# Mutating a nanobody against a bacterial aspartyl beta-hydroxylase

The starting design was a 120-residue nanobody (VHH) directed at an aspartyl beta-hydroxylase from Hyphomicrobiales, possibly just one domain of it.

Target sequence: MQCPDRLRLPLSFDADQLAADLVRLSATRWIDHFVTQNYEGSWSVIPLRAPAGARHPVKMIYADPTATDFEDTPMLAECPYFRAVLSSLACPLQAVRLMRLTPGSVIREHTDLDLSFERGSVRLHIPVITNAGVEFDLNRRRVIMEAGSCWYLRLSDPHRVANRGETDRVHLVIDAAVNDWVASLFAAAMRE

Starting nanobody: DVQLVESGGGLVQPGGSLRLSCAASGDISDILVLGWYRQAPGKQRELVATIYPKGDTEYADSVKGRFTISRDNAKNTVYLQMNSLRPEDTAVYYCNAAKYVFFDEMKTYWGQGTLVTVSS

Computed backbone of the complex, before any changes:
């Protein structure tokens, strides 16, 4: 199965309930990205699932290629709708993070290793709050994602993100292992 | 492209002290986390202490109050001050560094180790 670099999946979530869960989280839960040369402005994360035993913010928000077990963080317990969304995915979940990009902020063009369907790990994006000034470019072509939609993006290809709007952009970002359920979901998306 | 070199190990009597050093060189601009691990004969390697970018630290329960990790960023060196040493602290001690690029790429580096023997 040859997978395109972007797929809107046949999953749809209630944008108002996503936003309500976001509001439940304290502003102090946001953790800024520590390597500041890779972005301009503010790029921050709330970890909802992290490697088992991770307690320090650095261990909770960054990928660990040696991690085999993941667990929910206390922040996910505050979010009944995010829990329902994650429960609806019949696949092994890895890291799950809220990623925030504030007005005027830019994440420089880069690739993320081994994040593709063919490599067995996928990253799914569900916009929680977004705006018309958000620029998500993958392979130098814009992807427009509305709140509550669910997208596979092949982030092993070059991508950049900018928020040219006046409000925050927040995505629920889900890393998952490919299984038969994921493969069937992708096949269905590719048919229409 | 990152080299870690440990020093300061040796033989010490119970109750004594040692200070381990780990000098980092090479492409070190993105190293965010430094730490010490140890491996006793017949056992798995275990975390001893970690120091994070803002200077906050974590310790294994078995060494809390006796060991102190510190960092000299100007020298690209991390230290482990080991006080009140016990025979069960006998191990090869390894320096470890974690380098992060974006959220999704982490590389780890290990030194060759320095032996600490605590015995009378």
């Amino acid at each position: 199965m040859q997978c395109p670099d972007r797929l809107r999946l046949p999953l749809s979530f209630d944008a108002d309930q996503l936003a309500a869960d976001l509001v439940r989280l304290s502003a102090t839960r946001w953790i800024d990205h520590f390597v500041t040369q890779n972005y301009e402005g503010s790029w921050s994360v709330i970890p909802l699932r992290a490697p088992a035993g991770a307690r320090h913010p650095v261990k909770m928000i960054y990928a660990d290629p040696t991690a085999t077990d993941f667990e929910d963080t206390p922040m996910l317990a505050e979010c009944p709708y995010f829990r329902a969304v994650l429960s609806s995915l019949a696949c092994p979940l890895q890291a799950v993070r809220l990623m925030r990009l504030t007005p005027g902020s830019v994440i420089r063009e880069h690739t993320d290793l081994d994040l593709s369907f063919e490599r067995g790990s996928v990253r799914l994006h569900i916009p929680v709050i977004t705006n018309a000034g958000v620029e998500f470019d993958l392979n130098r072509r814009r992807v427009i994602m509305e709140a509550g939609s669910c997208w596979y993006l092949r982030l092993s290809d070059p991508h950049r993100v900018a928020n040219r709007g006046e409000t925050d952009r927040v995505h629920l970002v889900i890393d998952a292992a490919v299984n038969d359920w994921v493969a069937s979901l992708f096949a269905a998306a590719m048919r229409e | 492209d990152v080299q870690l070199v440990e020093s300061g190990g040796g033989l010490v009597q119970p109750g004594g002290s040692l200070r381990l050093s780990c000098a980092a060189s090479g492409d070190i601009s993105d190293i965010l986390v430094l730490g010490w691990y140890r491996q006793a004969p017949g056992k798995q390697r275990e975390l001893v202490a970690t120091i994070y970018p803002k200077g906050d630290t974590e310790y294994a329960d078995s060494v809390k109050g006796r060991f102190t990790i510190s960092r000299d960023n100007a020298k690209n060196t991390v230290y482990l001050q080991m006080n009140s040493l016990r025979p069960e602290d006998t191990a090869v001690y390894y320096c470890n560094a974690a380098k992060y690029v974006f959220f999704d790429e982490m590389k780890t580096y290990w030194g060759q180790g320095t032996l600490v023997t605590v015995s009378s």

All structures and binding changes here were computational predictions, not experimental observations. Numbering runs sequentially along each chain, with no antibody scheme.

CDR3 made the broadest contact. Its Phe102 and Phe103 lay against target residues including Trp43, while Asp104 formed salt bridges with target Arg97 and Arg123. From CDR1, Leu32 rested on target Phe34, Val35 and Tyr62. From CDR2, Tyr52 covered target His56, Val58 and Lys59.

## Leu32Phe + Tyr52Gly + Met106Glu

Leu32 and Tyr52 held the contacts just described, and Met106 leaned on target Pro65. Bearing these substitutions, the binder was predicted to bind far less strongly than the starting design.

No reliable pose emerged. Losing the tyrosine ring or putting a charge beside proline could have been costly, but the effects could not be separated.

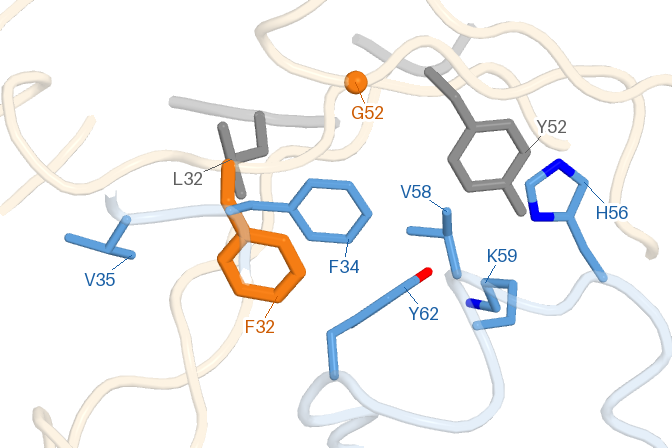
Leu32Phe and Tyr52Gly near target Phe34, Val58 and Tyr62, with old side chains gray, new ones orange and target residues blue. Each close-up shows one of several predicted models, with close polar atoms joined by dashes; some don't hold up in repeat predictions, and the text doesn't count them.

## Glu58Asn + Tyr100Lys + Val101Leu

Glu58 grazed target Arg55 and His56, Tyr100 packed against target Val58 and Tyr62, and Val101's backbone hydrogen-bonded to target Asn38. With these mutations, the complex was expected to form less readily.

The binder's placement was uncertain. Lysine may have been a poor substitute for a ring on that largely nonpolar patch.

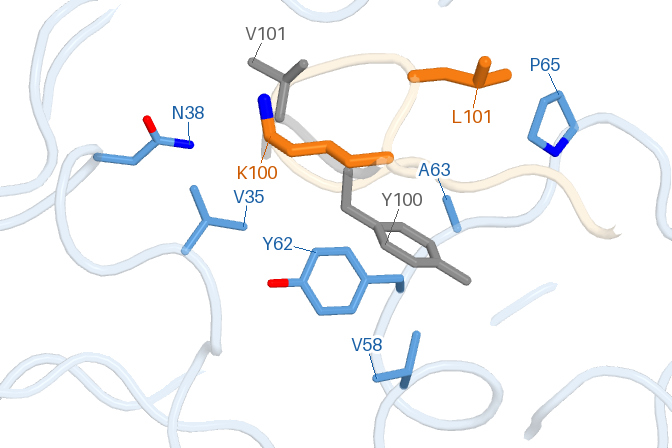
Tyr100Lys and Val101Leu beside target Asn38, Val58 and Tyr62.

## Glu105Gln

Glu105 sat against target Leu113. The bottom line on Glu105Gln was improved predicted binding, making this the current lead.

Gln105 kept that contact, packed against target Asp112 and hydrogen-bonded to the Leu113 backbone. An amide can donate a hydrogen bond where a carboxylate cannot, and it probably eased repulsion from Asp112. The pose also shifted, giving binder Asp104 a backbone hydrogen bond with target Ala63.

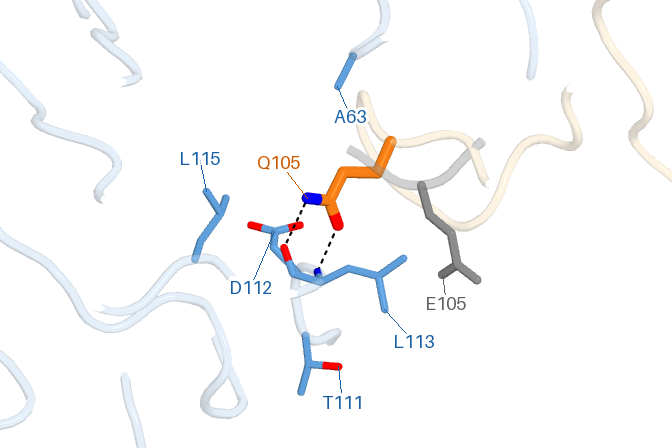
Glu105Gln beside target Asp112 and Leu113.

## Glu58Asp + Phe102Trp + Thr108Asp

Glu58 lay at the fringe, Phe102 contacted target Asn38 and His110, and Thr108 touched target Pro65. Together, these changes sharply decreased the binder's predicted affinity.

There was no dependable structure to inspect. Tryptophan might have been too bulky, or the new Asp108 might have been repelled by target Asp64.

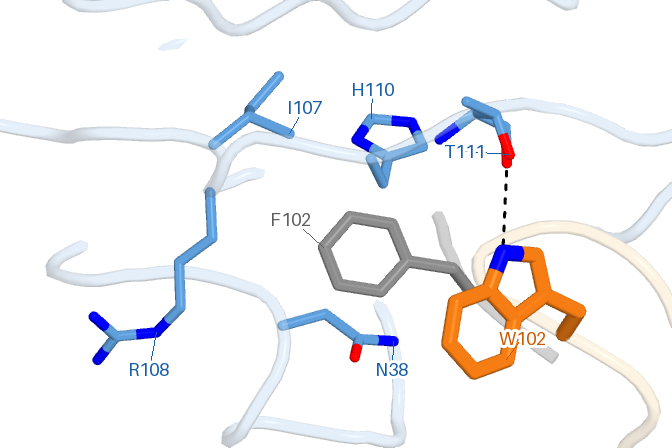
Phe102Trp near target Asn38 and His110.

## Glu58Gly + Asp104Asn

Glu58 only brushed the target, whereas Asp104 paired with target Arg97 and Arg123. This variant was expected to bind much more weakly than the current lead.

It had no convincing pose. Neutralizing the arginines' partner was the likelier cause, though the glycine could have contributed.

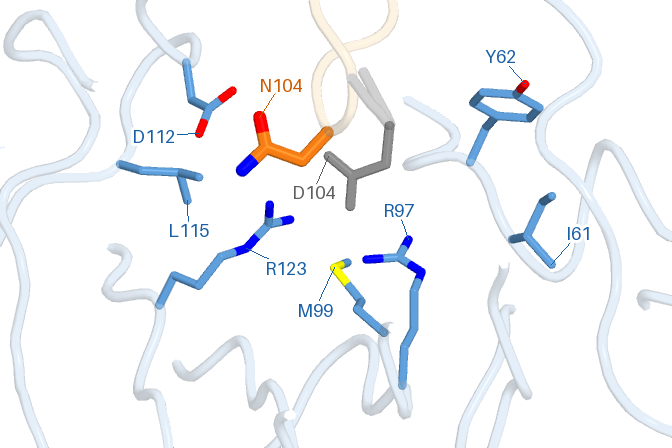
Asp104Asn near target Arg97 and Arg123, with the variant laid onto the earlier design's pose.

## Tyr100Glu + Met106Leu

Tyr100 now packed against target Val35, Asn38 and Tyr62, and Met106 against target Tyr62 and Pro65. The computed call on this pair was improved binding, and both mutations were carried forward.

Glu100 stayed against Val35 and Tyr62 while hydrogen-bonding to Asn38 and Tyr62. Leu106 settled on target Val58 and Tyr62 and formed a backbone hydrogen bond with target Ala63. Either the added polar bonds or the new hydrophobic fit could have explained the gain.

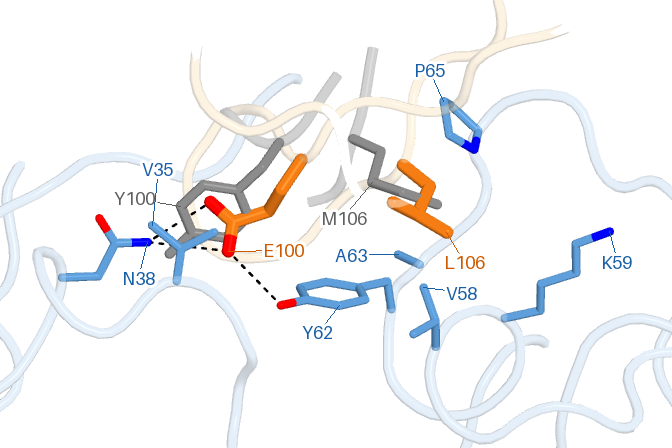
Tyr100Glu and Met106Leu around target Asn38, Val58, Tyr62 and Ala63.

## Phe103Leu + Asp104Glu

In the current lead, Phe103 occupied a pocket formed by target Asn38, Trp43, Ile107, Arg108 and His110, and Asp104 still held its salt bridges. Carrying both substitutions, the binder was predicted to bind much less strongly.

Leu103 no longer reached target Ile107 or Arg108. Glu104 kept the salt bridges and added contacts with target His33 and Met99. An underfilled pocket was a plausible cause, although the longer acid might also have strained the loop.

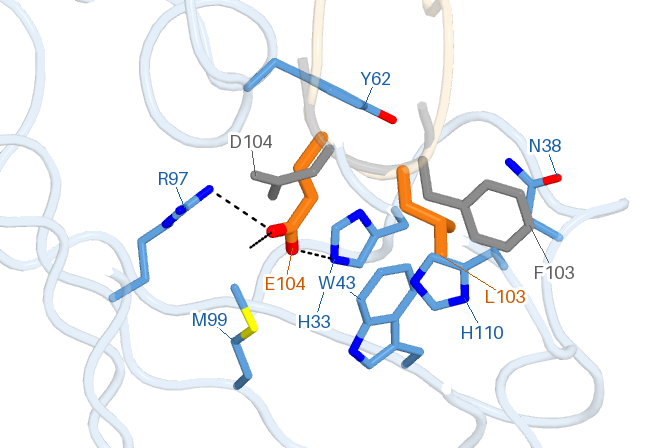
Phe103Leu and Asp104Glu among target His33, Trp43, Arg97 and His110.

## Asp56Tyr + Phe102Ile + Leu106Lys

Asp56 hydrogen-bonded to target His56, Phe102 now rested on target Leu113, and Leu106 lay on target Val58 and Tyr62. After these mutations, the complex was predicted to form far less readily.

The binder could not be placed with confidence. Putting lysine on leucine's hydrophobic patch was one possible penalty.

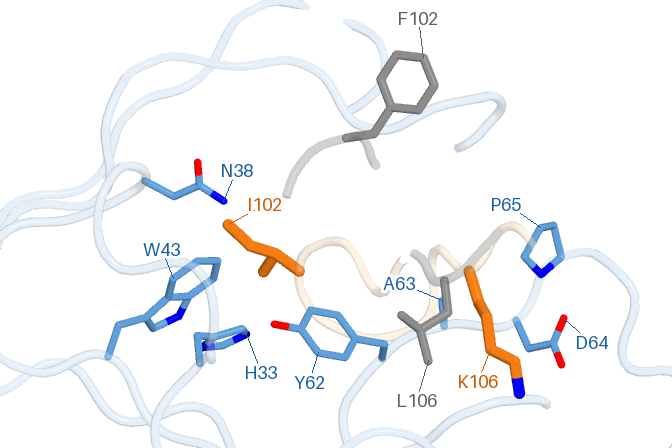
Phe102Ile and Leu106Lys with target Trp43, Tyr62 and Pro65, the variant laid onto the earlier design's pose.

## Thr108Arg

Thr108 had no lasting contact with the target at this stage. For Thr108Arg, the predicted result was poorer binding, so the current lead stood.

The arginine formed a salt bridge with target Asp64, and binder Glu58 paired with target Lys59. However, binder Pro53 left target Phe34 and Val58, and Gln105 left target Pro65. Exposed salt bridges often yield little, and these may not have repaid the lost packing.

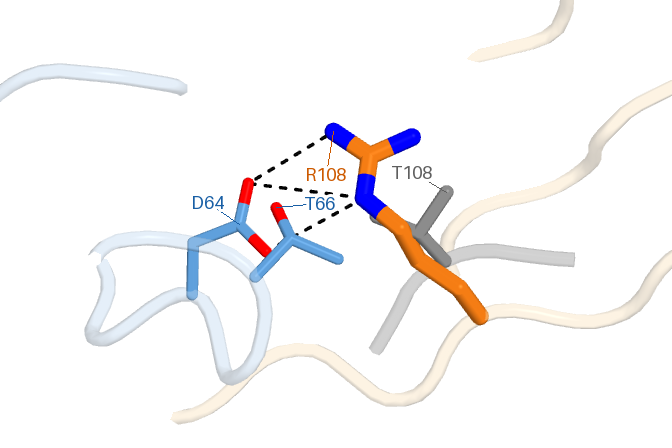
Thr108Arg beside target Asp64 and Thr66.

## Glu100Ser + Phe103Ile

Glu100 hydrogen-bonded to target Asn38 and Tyr62, and Phe103 filled the pocket by target Trp43. These changes greatly decreased the binder's modelled affinity.

Ser100 lost those hydrogen bonds and only skimmed target Val35 and Tyr62. Ile103 kept most pocket contacts but missed target Arg108. Serine seemed too short, and isoleucine may have been a poor replacement for a flat ring.

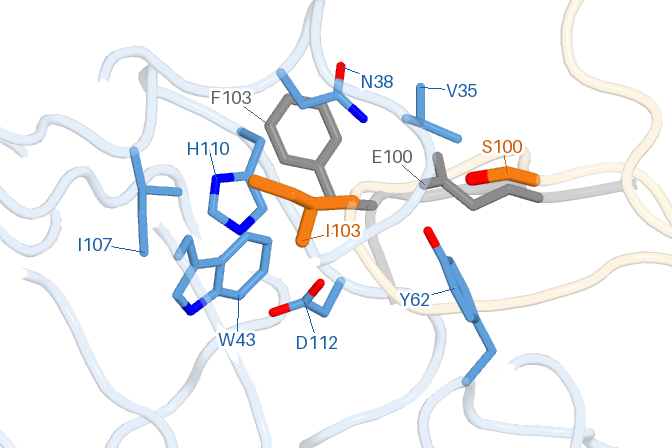
Glu100Ser and Phe103Ile near target Asn38, Trp43 and Tyr62.

## Phe103Gly

This mutation removed the ring that lay against target Trp43, Ile107 and His110. The variant was expected to bind far more weakly than the current lead.

Gly103 offered only a backbone hydrogen bond to target His33. As a lone mutation, it supported Phe103 as an anchor, though glycine's flexibility may have added to the cost of emptying the pocket.

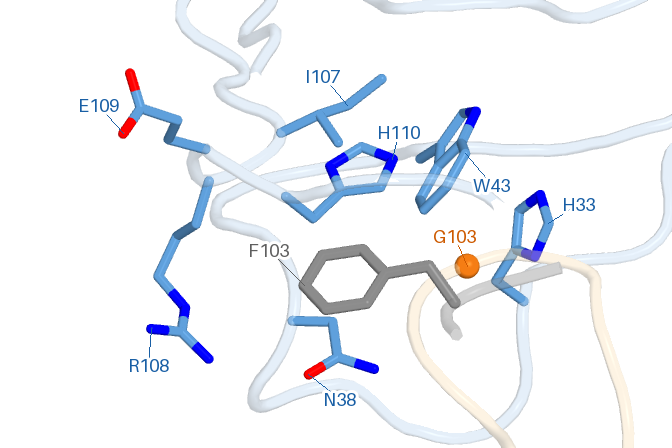
Phe103Gly among target His33, Trp43, Ile107 and His110.

## Asp56Glu + Phe102Asn + Thr108Arg

Asp56 hydrogen-bonded to target His56, Phe102 touched target Leu113, and Thr108 had no steady partner. The predicted binding call was an improvement, and this design became the current lead.

Glu56 kept the hydrogen bond and also packed against His56, Asn102 lay against target Thr111, and the new arginine paired with target Asp64. Since Thr108Arg alone had scored as a setback, the gain probably depended on Glu56's longer reach, Asn102's fit to a polar surface, or both.

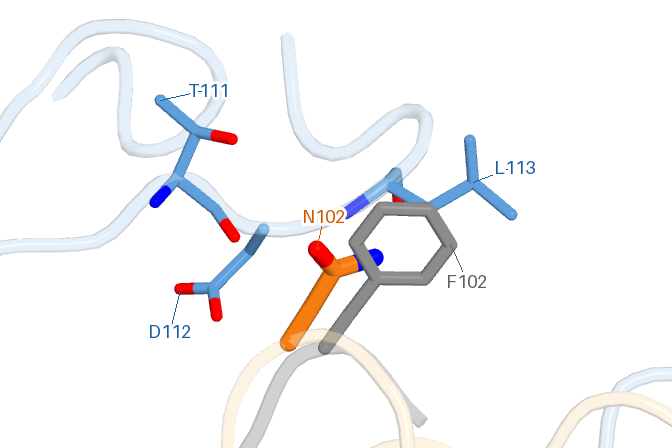
Phe102Asn beside target Thr111, Asp112 and Leu113.

## Arg108Ser

Binder Arg108 formed a salt bridge with target Asp64. With serine in its place, the binder was predicted to bind less strongly.

Ser108 made no stable contact, and the bridge between binder Glu58 and target Lys59 also disappeared. Arginine thus appeared useful here, even though it had not beaten threonine in the earlier design. Its value may have depended on the other mutations.

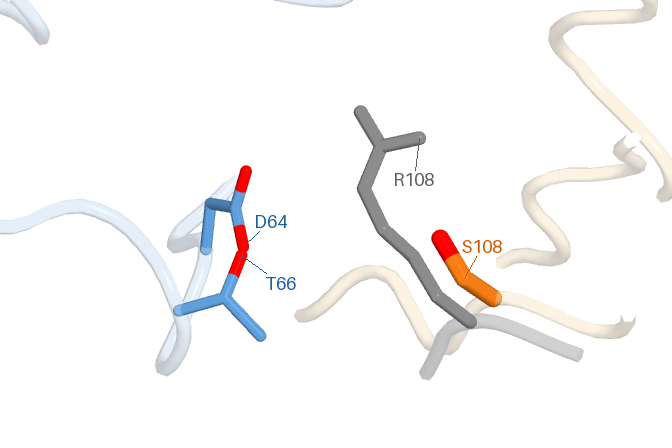
Arg108Ser near target Asp64 and Thr66.

## Leu106Asn

Leu106 packed against target Tyr62 and Asp64 and shared a backbone hydrogen bond with target Ala63. With Leu106Asn, the complex was expected to form much less readily.

Asn106 kept the backbone bond and the Tyr62 contact but lost Asp64, while binder Leu32 came off target Phe34. The two side chains are similar in size, so the loss likely reflected a need for hydrophobic character.

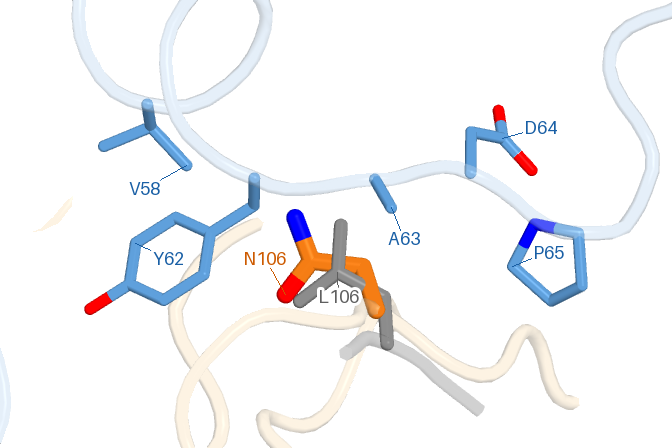
Leu106Asn beside target Tyr62, Ala63 and Asp64.

## Leu32Ser + Arg108Met

Leu32 nestled among target Phe34, Val58 and Tyr62, and binder Arg108 paired with target Asp64. The prediction came down to much poorer binding.

Ser32 lost steady contact with the target, and Met108 traded the salt bridge for packing on target Thr66. Both the vacated hydrophobic patch and the missing charge could have mattered.

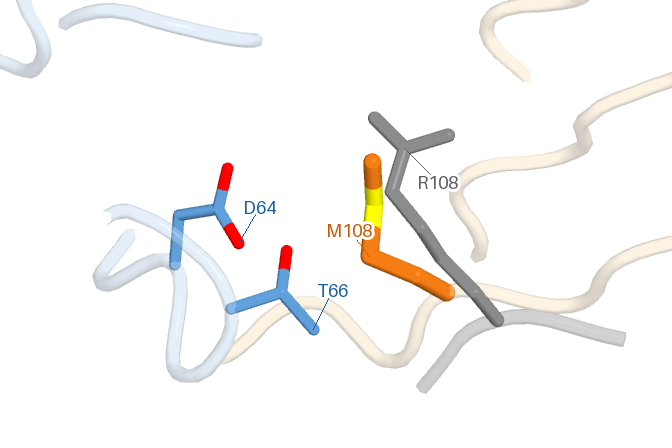
Arg108Met near target Asp64 and Thr66.

## Tyr52Leu + Asn102Ser

Tyr52 spanned target His56, Val58 and Lys59, while Asn102 rested on target Thr111. The two changes markedly decreased the binder's computed affinity.

Leu52 reached only His56, and Ser102 made just glancing contact with the target's Thr111 loop. Both smaller side chains covered less surface, which probably accounted for the drop.

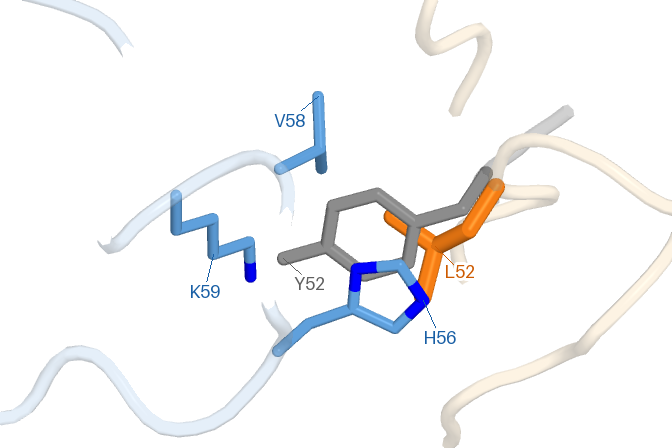
Tyr52Leu beside target His56, Val58 and Lys59.

## Val33Leu + Pro53Ile

Val33 and Pro53 each only grazed target Val58. This variant was expected to bind more tightly than the current lead, which it replaced.

Leu33 remained peripheral, but Ile53 packed against target Phe34, as did binder Lys54. Better coverage of that aromatic ring was a plausible reason, although neither mutation was tried alone.

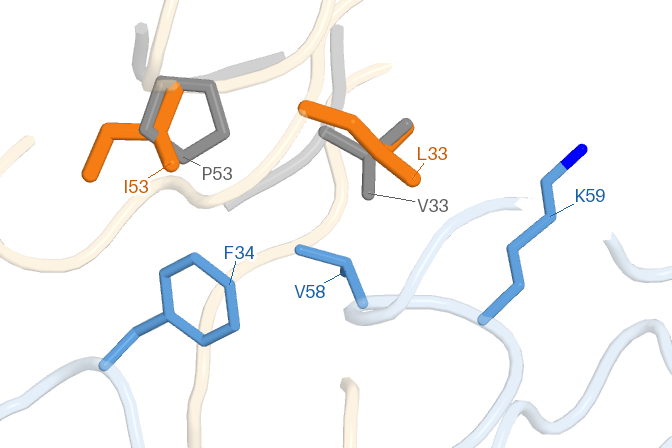
Val33Leu and Pro53Ile near target Phe34, Val58 and Lys59.

## The resulting design and the target's preferences

The best design overall carried Val33Leu + Pro53Ile + Asp56Glu + Tyr100Glu + Phe102Asn + Glu105Gln + Met106Leu + Thr108Arg. It was predicted to bind far better than the starting design, with a confidently modelled interface.

Final nanobody: DVQLVESGGGLVQPGGSLRLSCAASGDISDILLLGWYRQAPGKQRELVATIYIKGETEYADSVKGRFTISRDNAKNTVYLQMNSLRPEDTAVYYCNAAKEVNFDQLKRYWGQGTLVTVSS

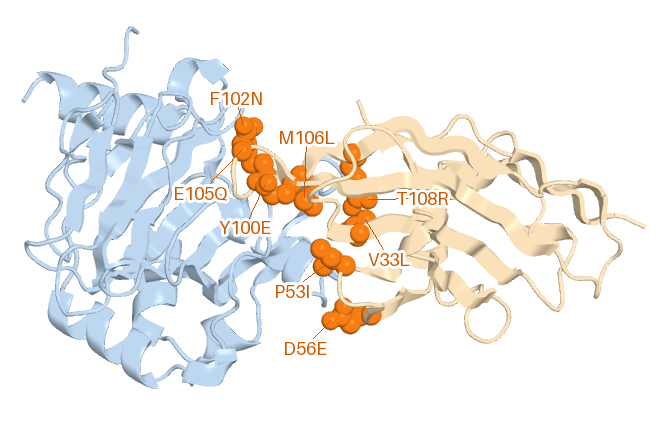
The whole final complex, with the target pale blue, the binder pale orange and side chains that differ from the start as orange spheres.

The predictions most clearly favored binder Phe103 in the target's Trp43 pocket, hydrophobic Leu106 against target Tyr62, and neutral Gln105 beside target Asp112. Evidence from combined mutations also supported Asp104 facing target Arg123, Glu100 bonding to target Asn38, and broad packing by Leu32, Tyr52 and Ile53 around target Phe34 and Val58. Binder Arg108, opposite target Asp64, was favored in the design that also had Glu56 and Asn102.

The predictions argued against shrinking binder positions 32, 52 or 103, making 106 polar, or neutralizing 104. They also cautioned against adding a salt bridge at the expense of existing packing.